# Substitutions in a nanobody against a bacterial HTH HARE-type domain-containing protein

Target, a bacterial HTH HARE-type domain-containing protein (possibly one domain of it): MEFLDAALTVLGEEGRPLHWTVVQDLALRRGYLDPFAQRDIRKHLLAALARGVRDERVLRHGKGVFALAGTPPTPEGPKGMA

Starting nanobody, numbered sequentially along the chain: QVQLQESGGGLVQPGGSLRLSCAASGFTSSIIVMSWVRQAPGEGREWVSSIRVGDGTTYYDDSVKGRFTIARDNVKNTLYLLMDSLKSDDTAVYYCTTYVRTPGTRRVDQVWGQGTQVTVSS

Backbone model:
């Protein structure tokens, strides 16, 4: 599984903010990342989470803590709101 | 696929209470987690609370713990957020969101409602 997909899957399964170390541990335990087939897992996972924040797929919820946040329903702008 | 519809928002005074509802329809057996996320004007999105469908475990952001209660009606597939002791900084659009897993897939996907406005104003 690609690193961002693995992170999003773990965050979605847990349904709460997680420290990136918990995301890594669960992704490895659940087989979403494979340490025998993928290198520099810490580095790539952190880069993927940072990319996810820039792309608004992940919320930063504190130092090293991330939450799943997909995109809300847009481009409706004002309609569908209040 | 899953559809979500929020309701129950409104204008309340500080210290007031509201109950938000989120009706889920469609392929609701794929839902594994249901959550509330809020967004104040000019602010980023903020996770509020979640419930895991499988075991009923609940989670809350520290800013709402003790004041908000998340609950789910398994029969109706309706998510609730009971909000007590409301403060002005609780003013936001509240979104219902679910995390879904289609059988035979490894990936979790996210589905959003359209949001309901909560305004806490003196």
């Amino acid at each position: 599984m690609e690193f961002l997909d693995a992170a999003l899957t773990v965050l979605g399964e847990e349904g709460r903010p997680l420290h990136w170390t918990v995301v890594q541990d669960l992704a490895l335990r659940r087989g979403y990342l494979d340490p025998f087939a993928q290198r520099d897992i810490r580095k790539h996972l952190l880069a993927a989470l940072a990319r996810g924040v820039r792309d608004e797929r992940v919320l930063r919820h504190g130092k090293g803590v991330f939450a799943l946040a997909g995109t809300p329903p847009t481009p409706e702008g004002p309609k569908g709101m209040a | 696929q899953v559809q979500l519809q929020e309701s129950g928002g409104g204008l309340v005074q500080p210290g007031g209470s509201l109950r938000l509802s989120c009706a889920a329809s469609g392929f609701t057996s794929s839902i594994i987690v249901m959550s509330w996320v809020r967004q104040a004007p000019g602010e980023g999105r903020e996770w509020v609370s979640s419930i895991r469908v499988g075991d009923g475990t609940t989670y809350y952001d520290d800013s709402v713990k003790g004041r908000f209660t998340i609950a789910r009606d398994n029969v109706k597939n309706t998510l609730y957020l009971l909000m007590d002791s409301l403060k002005s900084d609780d003013t936001a659009v509240y979104y219902c969101t679910t995390y879904v897993r289609t059988p035979g897939t490894r990936r979790v996907d996210q589905v959003w409602g359209q949001g309901t406005q909560v305004t806490v104003s003196s």

All structures and binding effects here are computed, so experiments could show something different.

## Design 1: S50Y

S50Y in CDR2 is expected to reduce affinity sharply relative to the starting nanobody, which remains the reference (the best design so far). The binder's Ser50 hydrogen bonds to the backbone of target Gly15, while the tyrosine variant cannot be placed reliably. A serine that reaches the target's backbone probably leaves too little room for an aromatic ring.

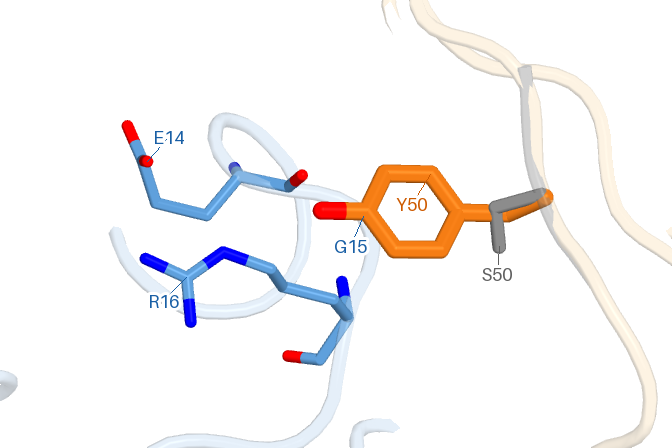
S50Y laid onto the reference pose, with the old side chain in gray, the new one in orange, and target Glu14, Gly15 and Arg16 in blue. In every panel, a dashed line is a polar contact in that particular model; only those that persist from model to model count as bonds in the text.

## Design 2: V33D and V108T

With V33D in CDR1 and V108T in CDR3, computed binding goes far down. In the reference, Val33 rests against target Gly15, and Val108 against target Thr9 and Gly12. The variant has no dependable binding geometry. Both substitutions put polar groups at nonpolar contacts, where shedding water may be costly, but their effects cannot be separated.

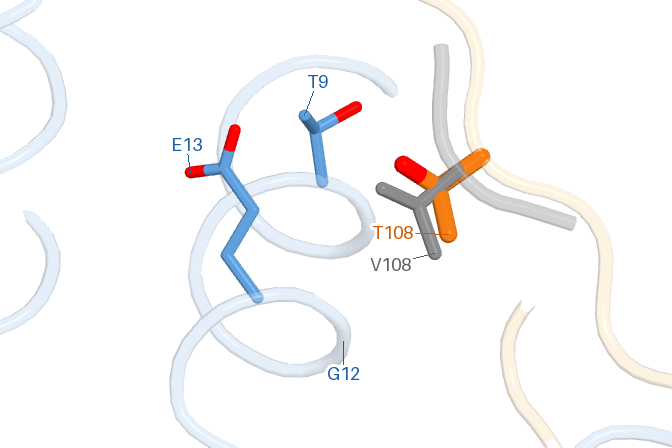
V108T overlaid on the reference pose, beside target Thr9, Gly12 and Glu13.

## Design 3: S50R and R106H

Combining S50R with R106H in CDR3 gives a much poorer predicted binder. The original Ser50 bonds to the backbone of target Gly15, while Arg106 bonds to that of target Gly31 and lies against Tyr32. The new contacts are uncertain. Crowding at position 50 would fit design 1, although histidine's shorter reach could also matter.

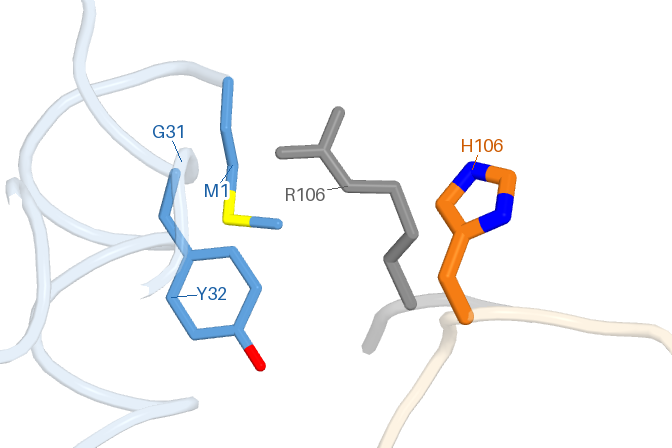
R106H superimposed on the reference pose, with target Met1, Gly31 and Tyr32.

## Design 4: Y59F

Y59F in CDR2 leaves predicted affinity about the same and is not carried forward. Tyrosine and phenylalanine both lie against target Arg16. This suggests that the ring, a good partner for arginine's flat, positively charged end, supplies the contact and that the hydroxyl adds little.

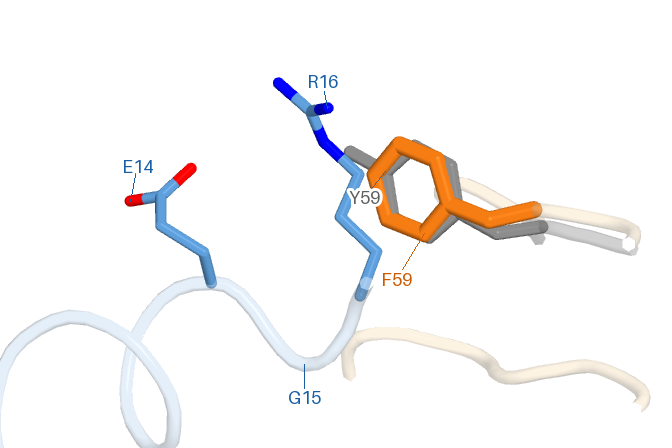
Y59F next to target Glu14, Gly15 and Arg16.

## Design 5: V33R and Y59D

Predicted affinity decreases when V33R is paired with Y59D. The reference uses Val33 to cover target Gly15 and Tyr59 to meet target Arg16, and it is unclear where the replacements settle. Either a long, charged side chain at a snug site or the loss of the ring could be responsible.

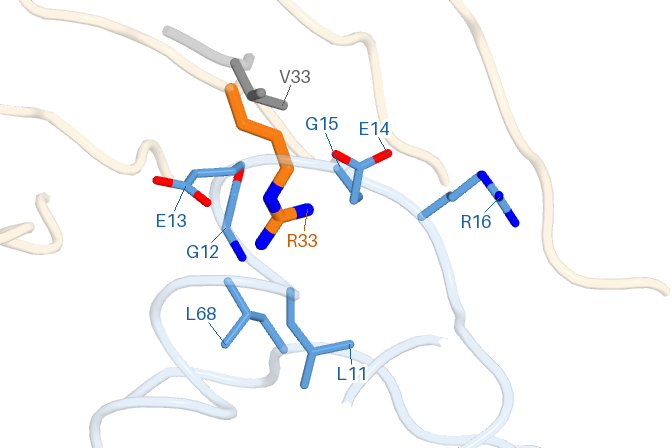
V33R among target Leu11, Gly12, Glu13, Glu14, Gly15, Arg16 and Leu68.

## Design 6: R52Y and Q110F

R52Y in CDR2 and Q110F in CDR3 are together predicted to be very harmful. The binder's Arg52 forms a salt bridge with target Glu14, and its Gln110 touches target Ala69 and hydrogen bonds to the Gly70 backbone. No trustworthy arrangement emerges for the variant. Tyrosine lacks the charge and phenylalanine lacks the polar side chain, so either may contribute.

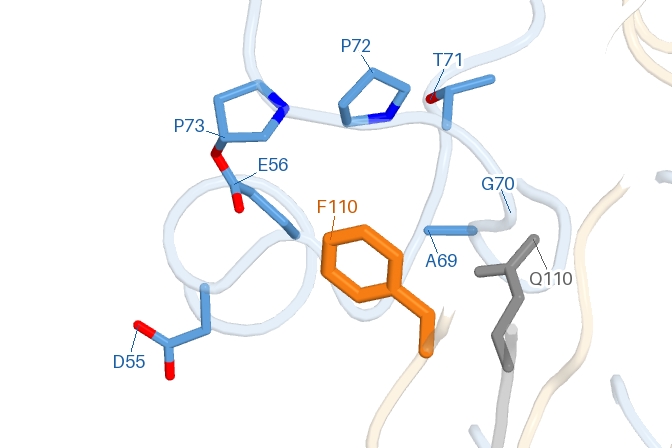
Q110F with target Asp55, Glu56 and the stretch from Ala69 to Pro73.

## Design 7: Y59D

On its own, Y59D is expected to reduce affinity. Aspartate could in principle pair with target Arg16, which the binder's Tyr59 contacts, but the variant's placement is too uncertain to show this. Since phenylalanine is tolerated, a broad ring seems more useful here than an opposite charge. This substitution may also account for the decrease in design 5.

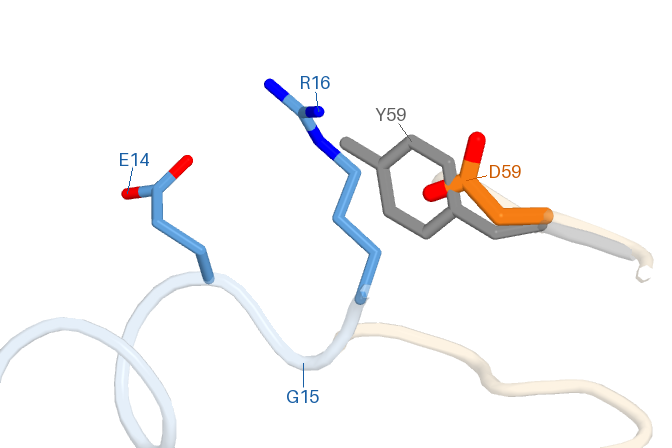
Y59D laid onto the reference pose, near target Glu14, Gly15 and Arg16.

## Design 8: R107Q

Computed binding goes down with R107Q in CDR3. The binder's Arg107 makes a salt bridge with target Asp5, and the glutamine variant has no well-defined position on the target. Glutamine is polar but neutral, so the missing charge pair is the likeliest explanation.

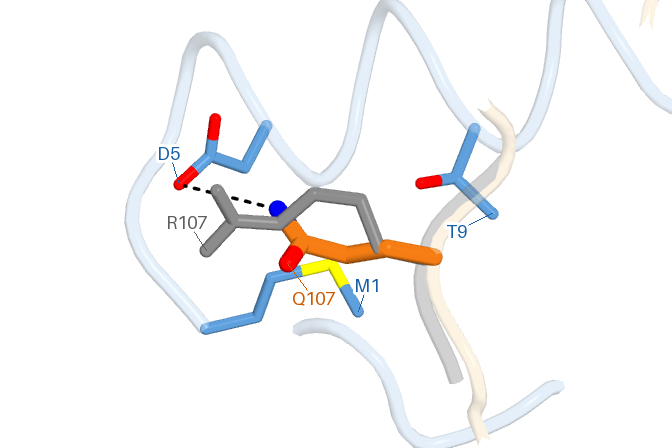
R107Q alongside target Met1, Asp5 and Thr9.

## Design 9: R52E

R52E makes the nanobody a far poorer predicted binder, and the starting sequence is still the reference. The substitution reverses the charge of the residue that pairs with target Glu14. The new contacts cannot be assigned, but repulsion from target Glu14 and neighboring Glu13 is a reasonable inference.

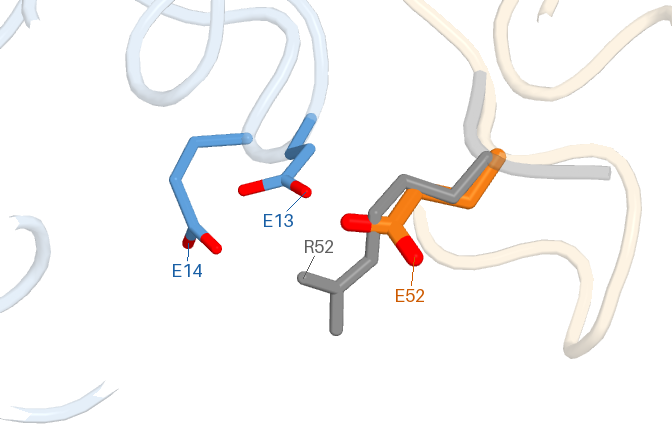
R52E overlaid on the reference pose, with target Glu13 and Glu14.

## Design 10: S35L and Y99M

S35L in CDR1 together with Y99M in CDR3 is expected to enhance affinity, and both enter the new reference. Binder position 35 only grazes target Gly15, whether it is serine or leucine. Met99 keeps Tyr99's contacts with target Gly12 and Leu68, but gives up the Gly15 contact and the hydrogen bond to the Leu68 backbone.

These contacts do not explain the gain. A more hydrophobic, adaptable surface may fit better, but neither substitution can be credited alone.

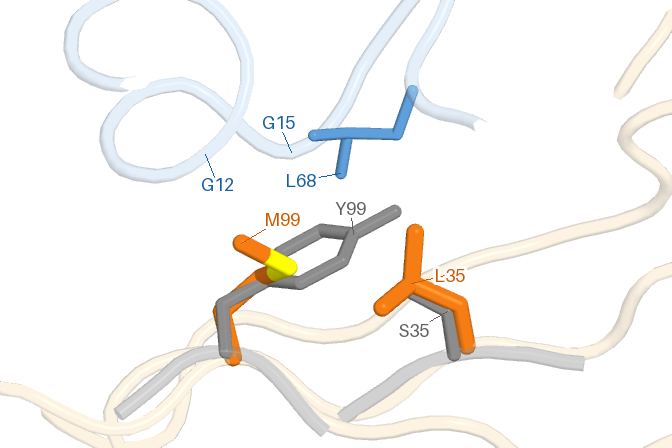
Y99M and S35L with target Gly12, Gly15 and Leu68.

## Design 11: L35S and R106N

Against the new reference, the reversion L35S plus R106N lowers predicted affinity. The binder's Arg106 lies along target Met1 and Tyr32, whereas Asn106 only brushes target Thr9 and Tyr32, and the nanobody shifts. Position 35 stays in marginal contact with target Gly15. The shorter side chain at 106 plausibly costs contact area, though losing leucine may matter too.

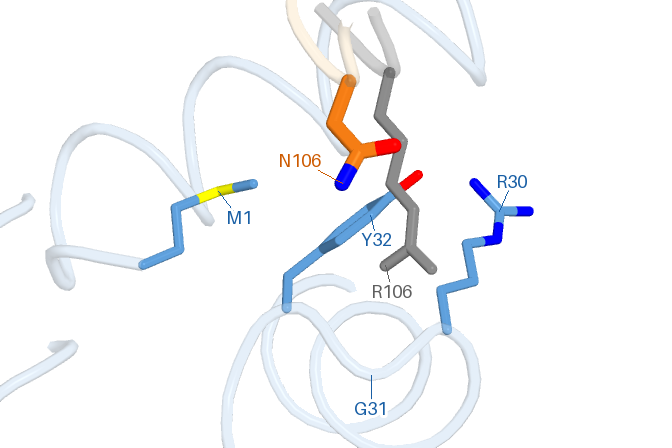
R106N near target Met1, Arg30, Gly31 and Tyr32.

## Design 12: T57S

T57S in CDR2 is predicted to be harmless but brings no clear gain, so Thr57 stays. Neither residue makes a lasting contact with the target, which fits the lack of effect from removing a methyl group.

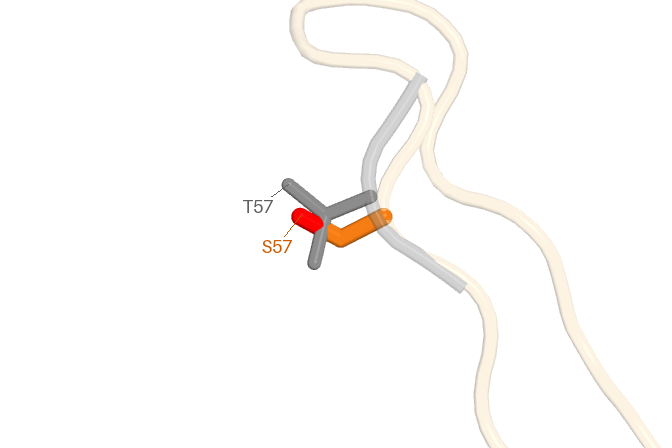
T57S, with no target residue close enough to be drawn.

## Design 13: R52H

Predicted affinity increases greatly with R52H, which joins Leu35 and Met99 in the reference. Arg52 forms a salt bridge with target Glu14, but it also sits near the positive charge of target Arg16. His52 instead rests against Glu14 and hydrogen bonds to its backbone.

The nanobody also repositions. Its framework Glu46 now meets target Thr74, and its Trp47 gains a contact with target Thr71 and a hydrogen bond to the Gly15 backbone. Binder Met99 loses touch with target Leu68.

A compact, mostly neutral histidine may relieve repulsion from Arg16 without setting an acid against Glu14, as R52E would. Tyrosine is neutral too, but it is larger and appears only alongside Q110F.

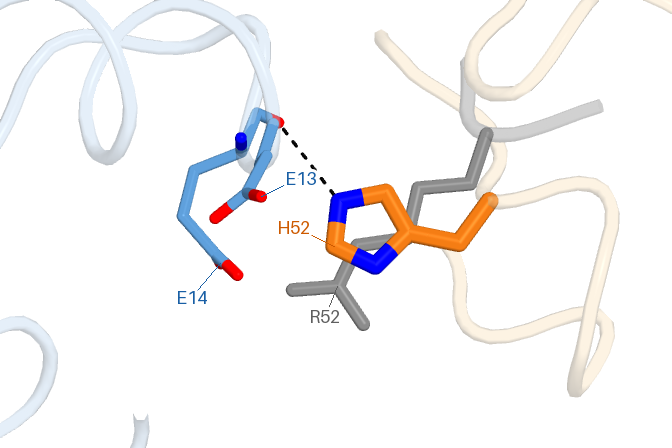
R52H beside target Glu13 and Glu14.

## Design 14: Y59N and R101V

Y59N with R101V in CDR3 sends computed binding steeply down. Asn59 still touches target Arg16, but Val101 has no persistent contact to replace Arg101's packing and salt bridge with target Glu13. The binder moves, and its Glu46 and Trp47 lose their contacts with target Thr74, Thr71 and Pro72. Both the lost charge pair and the missing ring are plausible causes.

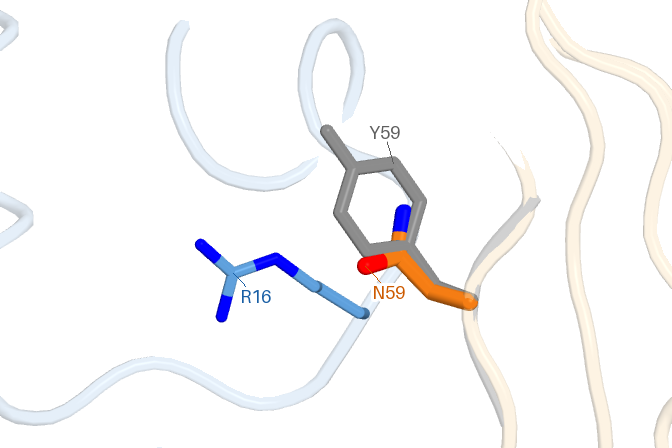
Y59N and target Arg16, with the reference binder laid onto the new pose.

## Design 15: R101Y and R106Q

The pair R101Y and R106Q is expected to reduce affinity severely. In the reference, Arg101 pairs with target Glu13 and Arg106 contacts target Met1 and Tyr32, while the variant's binding mode is unresolved. Removing positive charge near an acidic patch would fit design 14, but neither design isolates position 101.

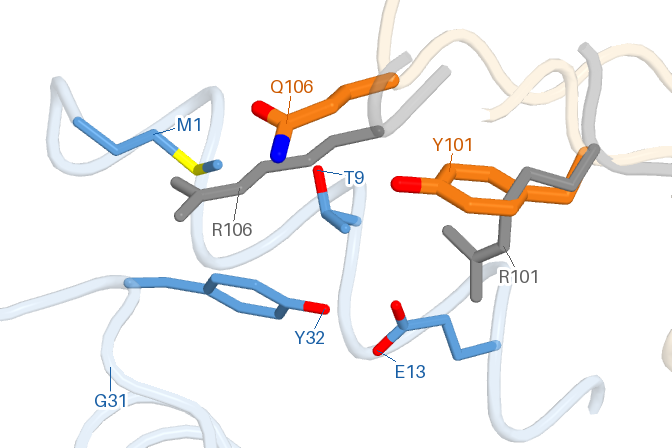
R106Q and R101Y superimposed on the reference pose, with target Met1, Thr9, Glu13, Gly31 and Tyr32.

## Design 16: L35S and R106W

L35S combined with R106W yields a much poorer predicted binder. The reference's Leu35 now sits against target Gly15, and Ser35 hydrogen bonds to that backbone instead. Trp106 keeps Arg106's contact with target Met1 but trades Tyr32 for Asp5.

As the binder shifts, its Val33, Met99 and Trp112 pick up target Gly15, Leu68 and Pro73, respectively. Its Ile32 leaves target Glu13, its Glu46 leaves Thr74, and its Trp47 loses the hydrogen bond to Gly15. The new contacts apparently fail to make up for the old ones, and either substitution could be responsible.

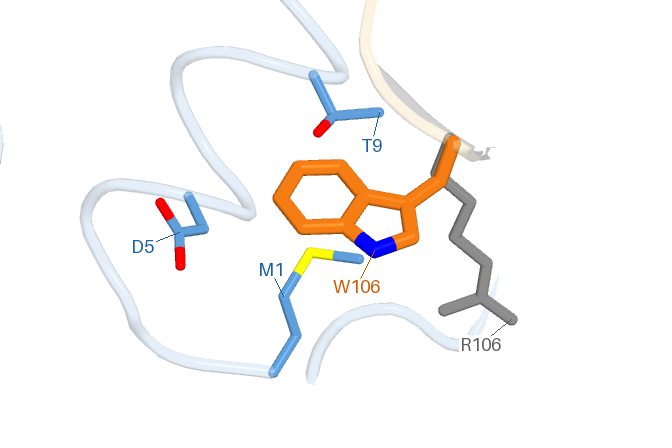
R106W near target Met1, Asp5 and Thr9, with the reference binder laid onto the new pose.

## Design 17: L35S and T57A

L35S with T57A is predicted to be strongly harmful, so the reference stands. Ser35 only skims target Gly15, where Leu35 makes full contact, and binder position 57 has no steady partner before or after. In the shifted complex, binder Arg45 bonds to the target's Gly70 backbone and Met99 regains target Leu68, but the Glu46 and Trp47 contacts acquired in design 13 disappear.

Because position 57 tolerates serine, losing Leu35 is the likelier cause, although an effect of alanine on the binder's own structure cannot be excluded.

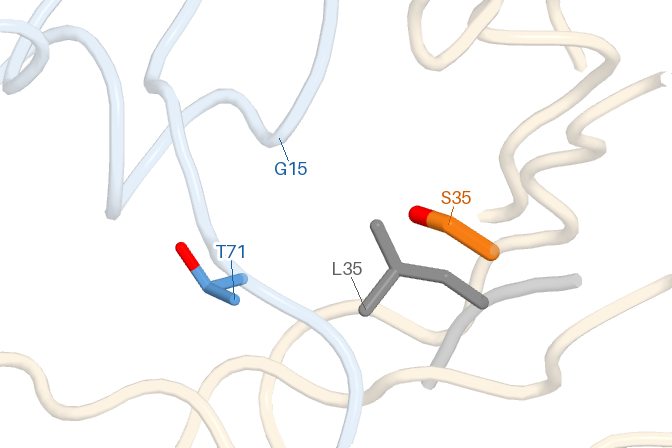
L35S with target Gly15 and Thr71.

## What this target wants from a binder

The best design overall is design 13, carrying S35L, R52H and Y99M. It is a far better predicted binder than the start, and its interface is modelled with moderate confidence.

Final sequence: QVQLQESGGGLVQPGGSLRLSCAASGFTSSIIVMLWVRQAPGEGREWVSSIHVGDGTTYYDDSVKGRFTIARDNVKNTLYLLMDSLKSDDTAVYYCTTMVRTPGTRRVDQVWGQGTQVTVSS

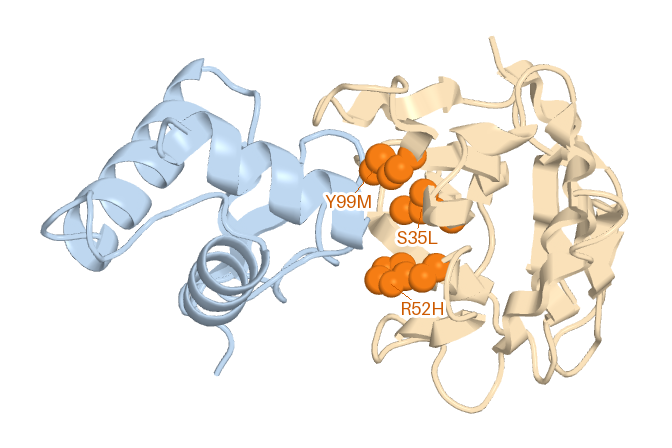
The whole final complex, with the target in pale blue, the binder in pale orange and the side chains that differ from the start as orange spheres.

The predictions favor a close fit around target Gly12 to Pro17, where a helix ends in a loop. The glycines there leave the backbone accessible, and nonpolar binder residues cover it: Leu35 and Met99 at Gly15, and Val108 at Gly12. Compact hydrogen-bonding side chains suit the same backbone, with binder Ser50 at Gly15 and His52 at Glu14. Histidine at 52 is the only gain traced to a single substitution.

Around this center, the predictions favor an aromatic ring at binder position 59 for target Arg16. Paired substitutions also suggest keeping Arg101 for target Glu13 and Arg106 for target Met1 and Tyr32. Arg107 is preferred over glutamine in the starting nanobody, though its salt bridge is not among the final contacts. The binder's framework Trp47 links the central patch to the target's Gly70 to Pro75 loop, which binder Arg45, Glu46, Asp61, Gln110 and Trp112 also engage.

The predictions argue against bulky residues at binder position 50 and acids at 52 or 59. Less directly, they also disfavor charged residues at 33, a return to serine at 35, and replacing the arginines at 101 and 106.